Designing a minibinder against the AbiEi antitoxin, a Type IV TA system transcriptional regulator from the FCB group

Target sequence: MKNLSQLGAIPVDYAVLESFLSDYSAPRHKIASLEKQGQILRLKRGLYVLSPEVSGELLQRELIANHIYGPSYVSMESALRYYGLIPESVYVVKSMTTKRSRSFENAIGRFDYTLCEPNYYSTGINLESNDKCSFLMASPEKALCDLIAYTPKLRPRFVKSLRLFLEEDLRLDMDGFYKMDVEILRECAENGRKKNEINNLLKLL

Starting binder: MDKEEKKELEDFIEYLEYKMKEALKKVKKEDRKELEEAFEKIIKDLIKSGDVEESIKQSFKVVHHFVQ

Predicted starting complex, target first:
């Protein structure tokens, strides 16, 4: 009998899970039982991950976000928090996508996906890695641009109001901000929304 | 107040309303009224004083208190 923990902490679709459990006489019933017991967690219809209790591994919310709805990359406050650029823990995992905007809620938490233009999407996407997995995430620069460009009602029209937002609302690590790559910011301004507001970031550098 | 400053004030009020709506999704049902009243006070004070910096600081404190 295969050891379920061999699947690790990587999301798997139903067919993969069913195949892994093919030694059971009723694999579909076994899947339902494992979910009811909390040994596997349903991320969305047809997509599962092992509970950390079973896998012995911490869940990587960013990897999960990449698997729930793609094409996508983790961005905005979620990416800024990942880099340690903001102090607040982030409840919602926020991602950009070229498909329609959607939200998912599951046992892991809430996952939001925001539509952006394809020409803007591709700028500043990193492949982040750790010992266990790799996942797509905005660079620090792109995360900040995504946040400003796609946060509803946020319109820091002037350099002063942008500085106030960064320092007092977002609580951005300003030393980290001053190290940001000017060329990534320029590309975001050229290809994305809220060009004037993004150009105000450049004026602060 | 000139035209550009008035527009900035209007934008910040709209942003504060957005922040309130997002925070309401995250708080306990019993805290929703208190959160709304706190944001309404911040917005009222902003309209009266024009002090955008103070309103941003107060909105951060309110969200931090109720959500975290």
């Amino acid at each position: 009998m295969k050891n379920l923990s061999q699947l690790g902490a990587i999301p798997v679709d139903y067919a993969v899970l069913e195949s892994f459990l093919s030694d059971y006489s009723a694999p579909r019933h076994k899947i339902a039982s494992l979910e009811k017991q909390g040994q596997i967690l349903r991320l969305k219809r047809g997509l599962y991950v092992l509970s950390p209790e079973v896998s012995g591994e911490l869940l990587q919310r960013e990897l999960i976000a990449n698997h729930i709805y793609g094409p996508s990359y983790v961005s905005m406050e979620s990416a800024l928090r990942y880099y340690g650029l903001i102090p607040e823990s982030v409840y919602v995992v926020k991602s950009m996508t070229t498909k329609r905007s959607r939200s998912f809620e599951n046992a892991i938490g809430r996952f939001d996906y925001t539509l952006c233009e394809p020409n803007y999407y591709s700028t500043g996407i990193n492949l982040e890695s750790n010992d266990k997995c790799s996942f797509l995430m905005a660079s620090p620069e792109k995360a900040l641009c995504d946040l400003i460009a796609y946060t509803p009602k946020l319109r820091p029209r002037f350099v002063k109001s942008l500085r106030l937002f960064l320092e007092e609302d977002l609580r951005l690590d300003m030393d980290g901000f001053y190290k940001m790559d000017v060329e990534i910011l320029r590309e975001c301004a050229e290809n994305g929304r809220k060009k004037n507001e993004i150009n105000n970031l450049l004026k602060l550098l | 107040m000139d035209k550009e400053e008035k527009k900035e004030l209007e934008d910040f009020i709209e942003y504060l309303e957005y922040k309130m709506k997002e925070a309401l999704k995250k708080v306990k049902k019993e805290d929703r009224k208190e959160l709304e009243e706190a944001f309404e006070k911040i917005i009222k004070d902003l309209i009266k004083s024009g002090d955008v910096e103070e309103s941003i600081k107060q909105s951060f404190k309110v969200v931090h208190h109720f959500v975290q």

All structures and effects on binding here are a model's predictions, presumably reasonable but not measured.

1. The first edit is Y18→F, in the binder's helix 1, where the tyrosine rests against the target's T151, P152 and K153. The result is a predicted loss. Phenylalanine keeps P152 and K153 but gives up T151, suggesting that the hydroxyl helps the ring span this loop. The starting design remains the incumbent.

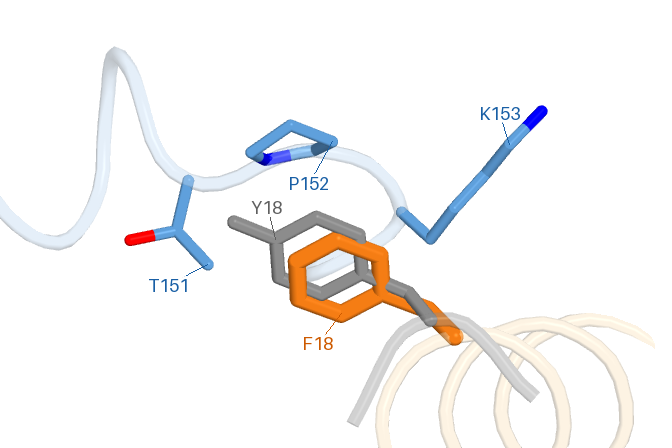
Y18→F beside the target's T151, P152 and K153, with the old side chain gray, the new one orange and target residues blue. Only one of the repeated predictions is pictured each time, with dashes for its possible hydrogen bonds; some don't hold up in repeat predictions, and the text doesn't count them.

2. Y15→D replaces a helix 1 tyrosine that lies against the target's K153, L154, F165 and D169 and hydrogen-bonds to D169. A large predicted loss follows, and the model cannot place the binder reliably. Aspartate probably leaves a hollow while bringing negative charge toward D169.

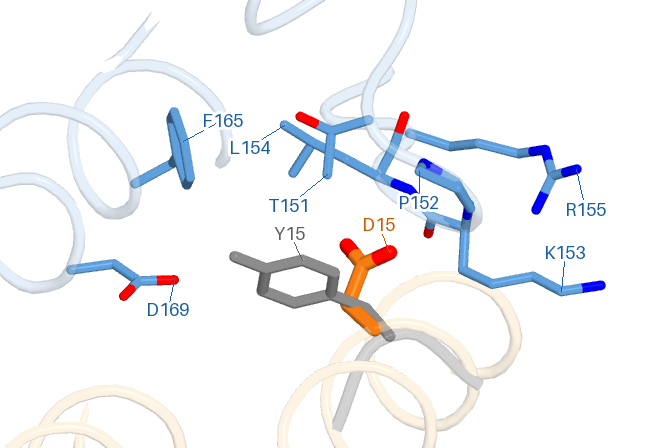
Y15→D, overlaid on the incumbent's pose, near the target's K153, L154, F165 and D169.

3. K19→H changes the helix 1 lysine that forms a salt bridge with the target's D169. The predicted loss is large, with no dependable binding position. Histidine, shorter and mostly uncharged, is likely a poor partner for that carboxylate.

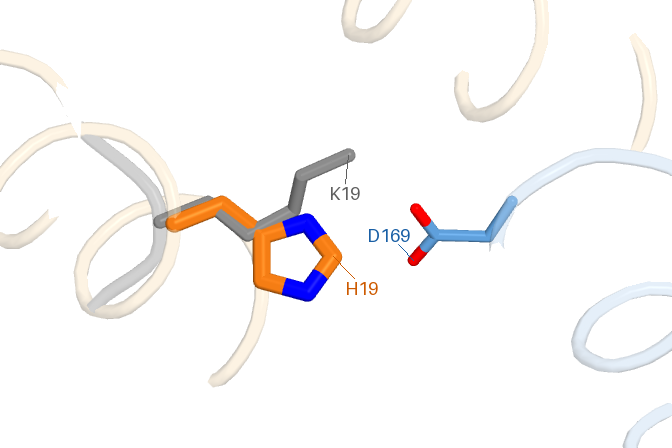
K19→H, overlaid on the incumbent's pose, with the target's D169.

4. E4→M/D11→Y alters helix 1, where E4 grazes the target's F158, and D11 lies against R155 and forms a salt bridge with R157. Together they give a predicted loss. M4 finds no lasting partner, while Y11 meets the target's L154 and R155 and hydrogen-bonds to the R155 backbone. The salt bridges from binder D11 to R157 and binder E14 to R155 disappear. That may outweigh the new contacts, though neither edit is tested alone.

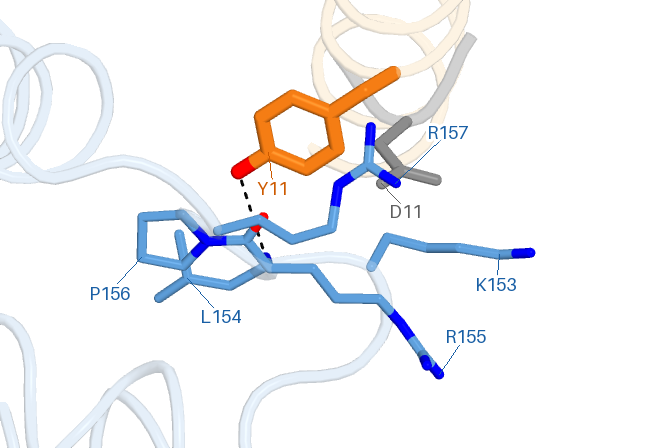
D11→Y near the target's L154, R155 and R157.

5. E53→D shortens a helix 3 glutamate that touches the target's L164 and sits near the like-charged E168. This design shows a predicted loss. Aspartate has the same neighbors and the same charge, so the contacts do not explain the difference.

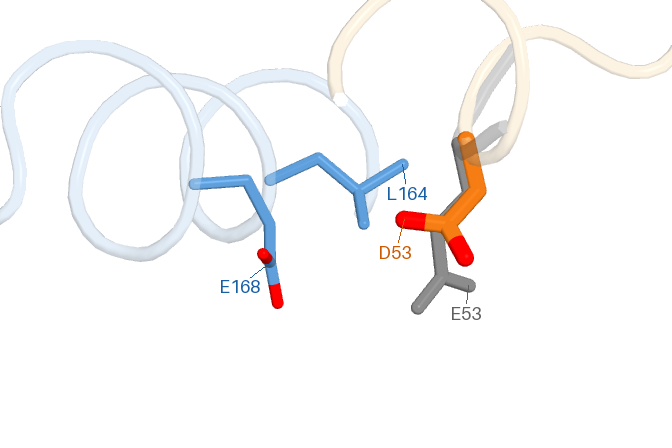
E53→D with the target's L164 and E168.

6. E4→F/Y15→Q replaces both the glutamate that brushes the target's F158 and the tyrosine bonded to D169. The pair brings a large predicted loss, and the binder's placement becomes uncertain. Glutamine can hydrogen-bond but lacks the ring's broad surface, a plausible cause that cannot be separated from the edit at position 4.

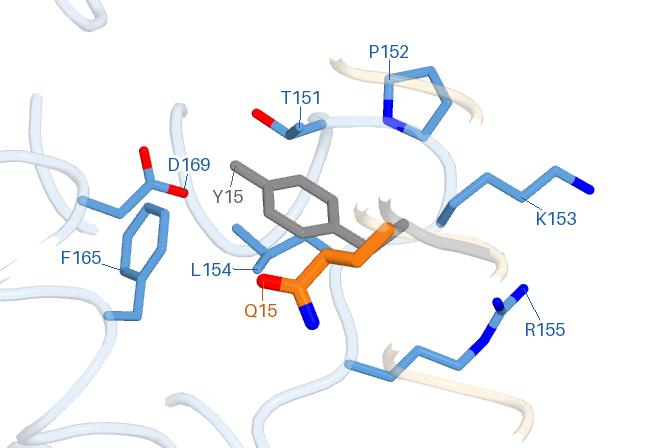
Y15→Q, overlaid on the incumbent's pose, near the target's K153, L154, F165 and D169.

7. In K7→W/E8→N, the original lysine lies against the target's like-charged R157, while the glutamate touches F158 and hydrogen-bonds to S161. The outcome is a large predicted loss, without a trustworthy model of the complex. Tryptophan may be too bulky, or asparagine too short to reach S161.

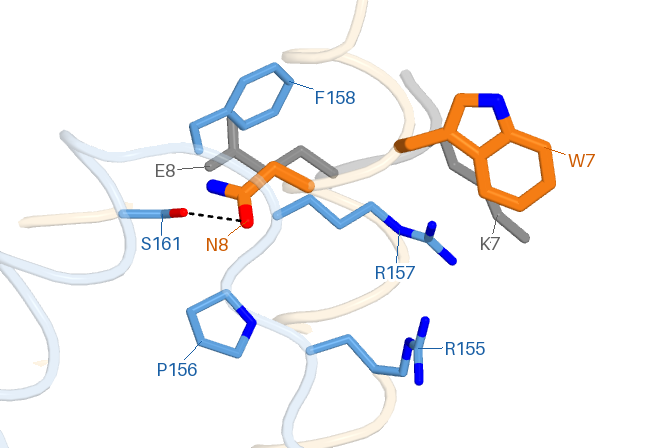
K7→W/E8→N near the target's R157, F158 and S161.

8. Y15→I puts a branched hydrocarbon in place of the ring that contacts the target's K153, L154, F165 and D169. It registers a large predicted loss, and no reliable pose emerges. Hydrophobicity alone seems insufficient, as isoleucine cannot hydrogen-bond to D169 through its side chain.

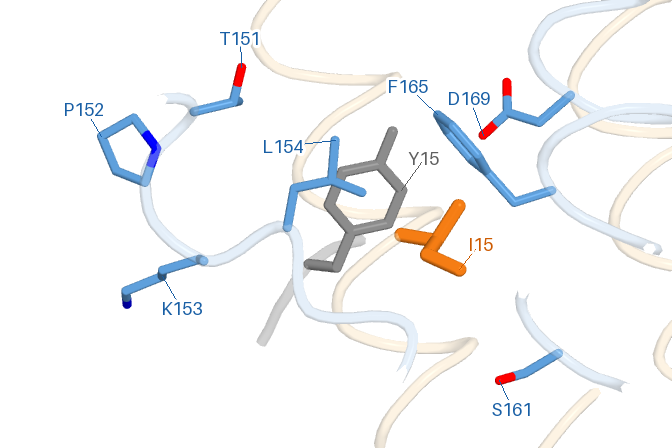
Y15→I near the target's K153, L154, F165 and D169.

9. Y15→M tries a longer, flexible side chain for the tyrosine beside the target's L154, F165 and D169. Here too the predicted loss is large and the docking unsure. Flexibility apparently cannot substitute for a flat ring with a polar tip.

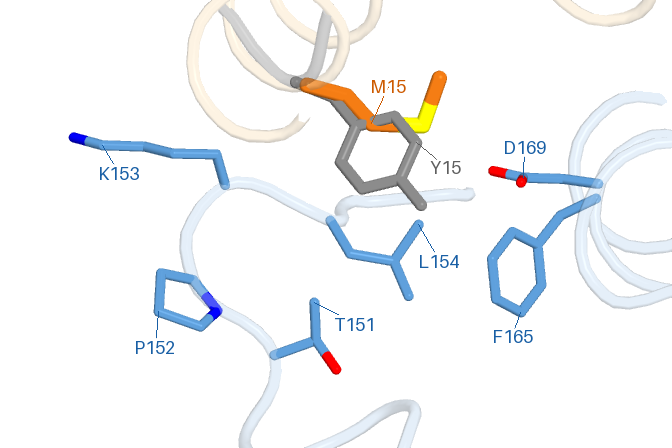
Y15→M, overlaid on the incumbent's pose, near the target's L154, F165 and D169.

10. Y18→I removes the aromatic ring lying along the target's T151, P152 and K153. The design suffers a large predicted loss and has no well-defined position on the target. Since phenylalanine costs less, the ring itself probably matters, perhaps by laying its face against the proline.

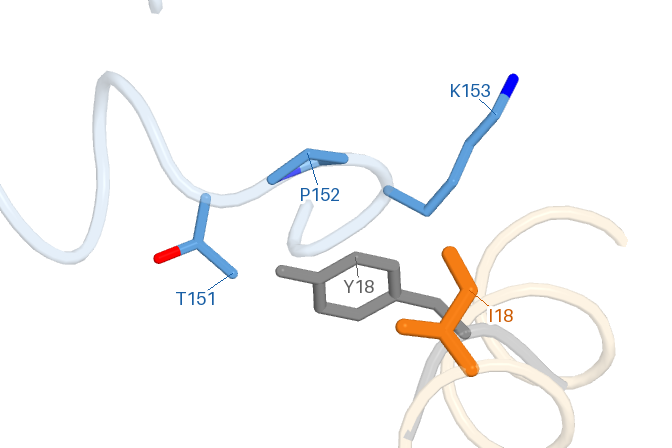
Y18→I beside the target's T151, P152 and K153.

11. E53→Y takes away the negative charge that sits by the target's L164 and E168. A predicted loss results. Tyrosine touches both residues, and binder I56 now reaches L164, but binder F12 parts from the target's S161. The bulkier group may shift the binder enough to cancel any relief from repulsion.

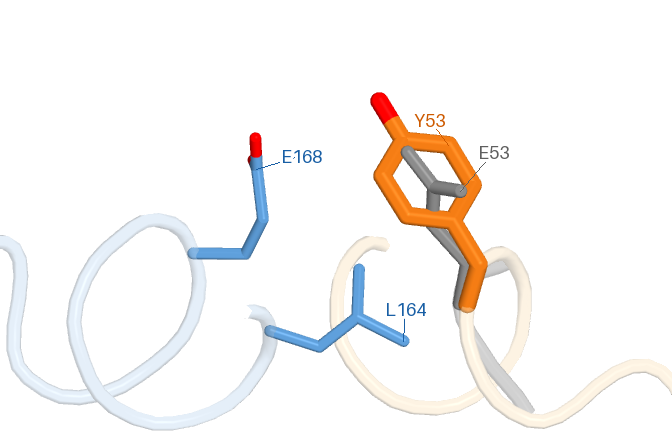
E53→Y with the target's L164 and E168.

12. K26→L changes a helix 1 lysine that has no consistent contact with the target. This yields a predicted gain, and the design becomes the incumbent. Leucine lightly touches the target's Y91 and V92, whose nonpolar surfaces likely suit it better than a charged side chain.

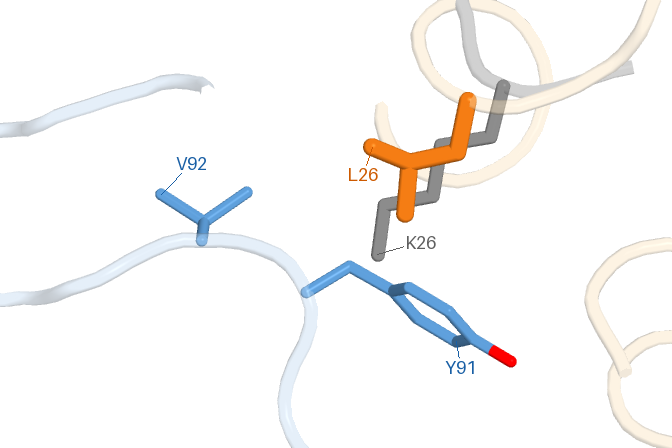
K26→L near the target's Y91 and V92.

13. V67→L, made on the incumbent carrying L26, enlarges a helix 3 valine that just skims the target's Y91. A predicted gain makes this the new incumbent. Leucine has no persistent target contact, so the contacts offer no explanation. Its greater preference for helices might steady the end of the binder.

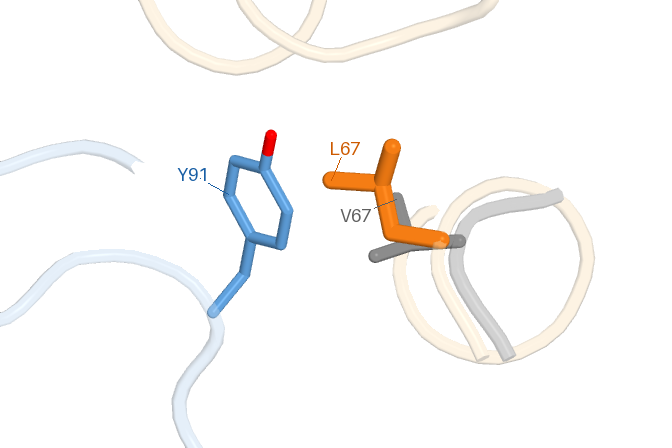
V67→L near the target's Y91.

14. E53→F, added to L26 and L67, replaces the glutamate next to the target's L164 and E168. Against the incumbent, it is a large predicted loss. The ring touches both residues, but binder F12 loses the target's S161, binder K57 loses E168, and binder H64 loses a hydrogen bond to E88. As with tyrosine, bulk here seems to unsettle contacts elsewhere.

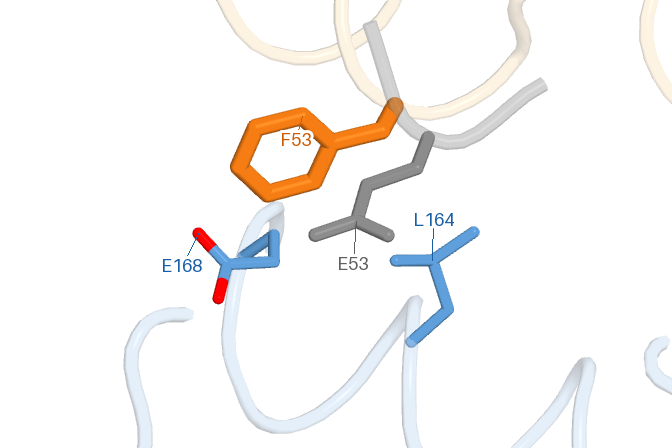
E53→F with the target's L164 and E168.

15. Y15→L exchanges the tyrosine that spans the target's K153, L154, F165 and D169. The model returns a large predicted loss. Leucine retains only L154. Binder F60 picks up the target's D169, but binder E8 loses its hydrogen bond to S161, and binder F12 and K57 slip off S161 and E168, respectively. The tyrosine appears to hold both helices in position.

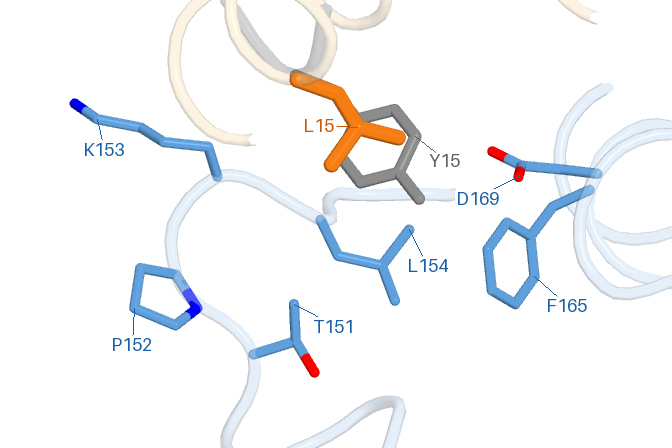
Y15→L near the target's K153, L154, F165 and D169.

16. K7→L/Q68→N edits opposite ends of the binder. In the incumbent, K7 lies against the target's F158 and like-charged R157, while the terminal Q68 has no regular partner. The combination earns a predicted gain and is kept. L7 stays on F158 without facing R157 with a positive charge, and N68 hydrogen-bonds to the target's E88. Either change could be responsible, or both.

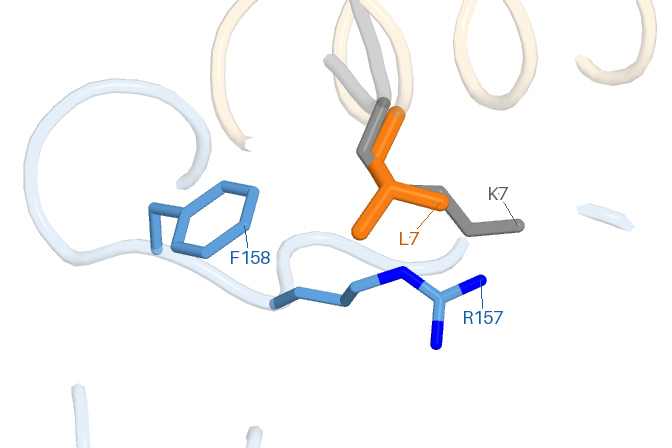
K7→L beside the target's R157 and F158.

The best design overall carries K7→L/K26→L/V67→L/Q68→N, a large predicted gain over the start, with a confidently modelled interface.

Final binder: MDKEEKLELEDFIEYLEYKMKEALKLVKKEDRKELEEAFEKIIKDLIKSGDVEESIKQSFKVVHHFLN

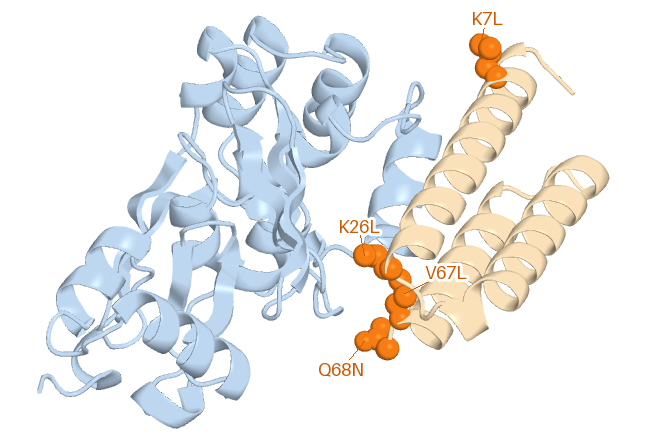
The final complex, with the target pale blue, the binder pale orange and the side chains that differ from the start as orange spheres.

The predictions favor a binder whose helix 1 carries the core of the interface. They call for tyrosine at 15, against the target's K153, L154 and F165 and bonded to D169; tyrosine at 18, along the target's T151 to K153; and lysine at 19, paired with D169. Keeping binder E8 for the target's S161 and binder D11 for R157 also looks prudent, although both were changed only alongside other edits.

Around that core, the predictions favor leucine at 26, facing the target's Y91 and V92, and leucine at 67, for reasons that are less clear. Leucine at 7 against the target's F158 and asparagine at 68 bonded to E88 are supported as a pair. Binder position 53 does best with glutamate among the residues tried, despite the target's nearby E168. The changes to avoid are replacing either core tyrosine, giving up the salt bridge from position 19, and shortening position 53 or placing an aromatic ring there.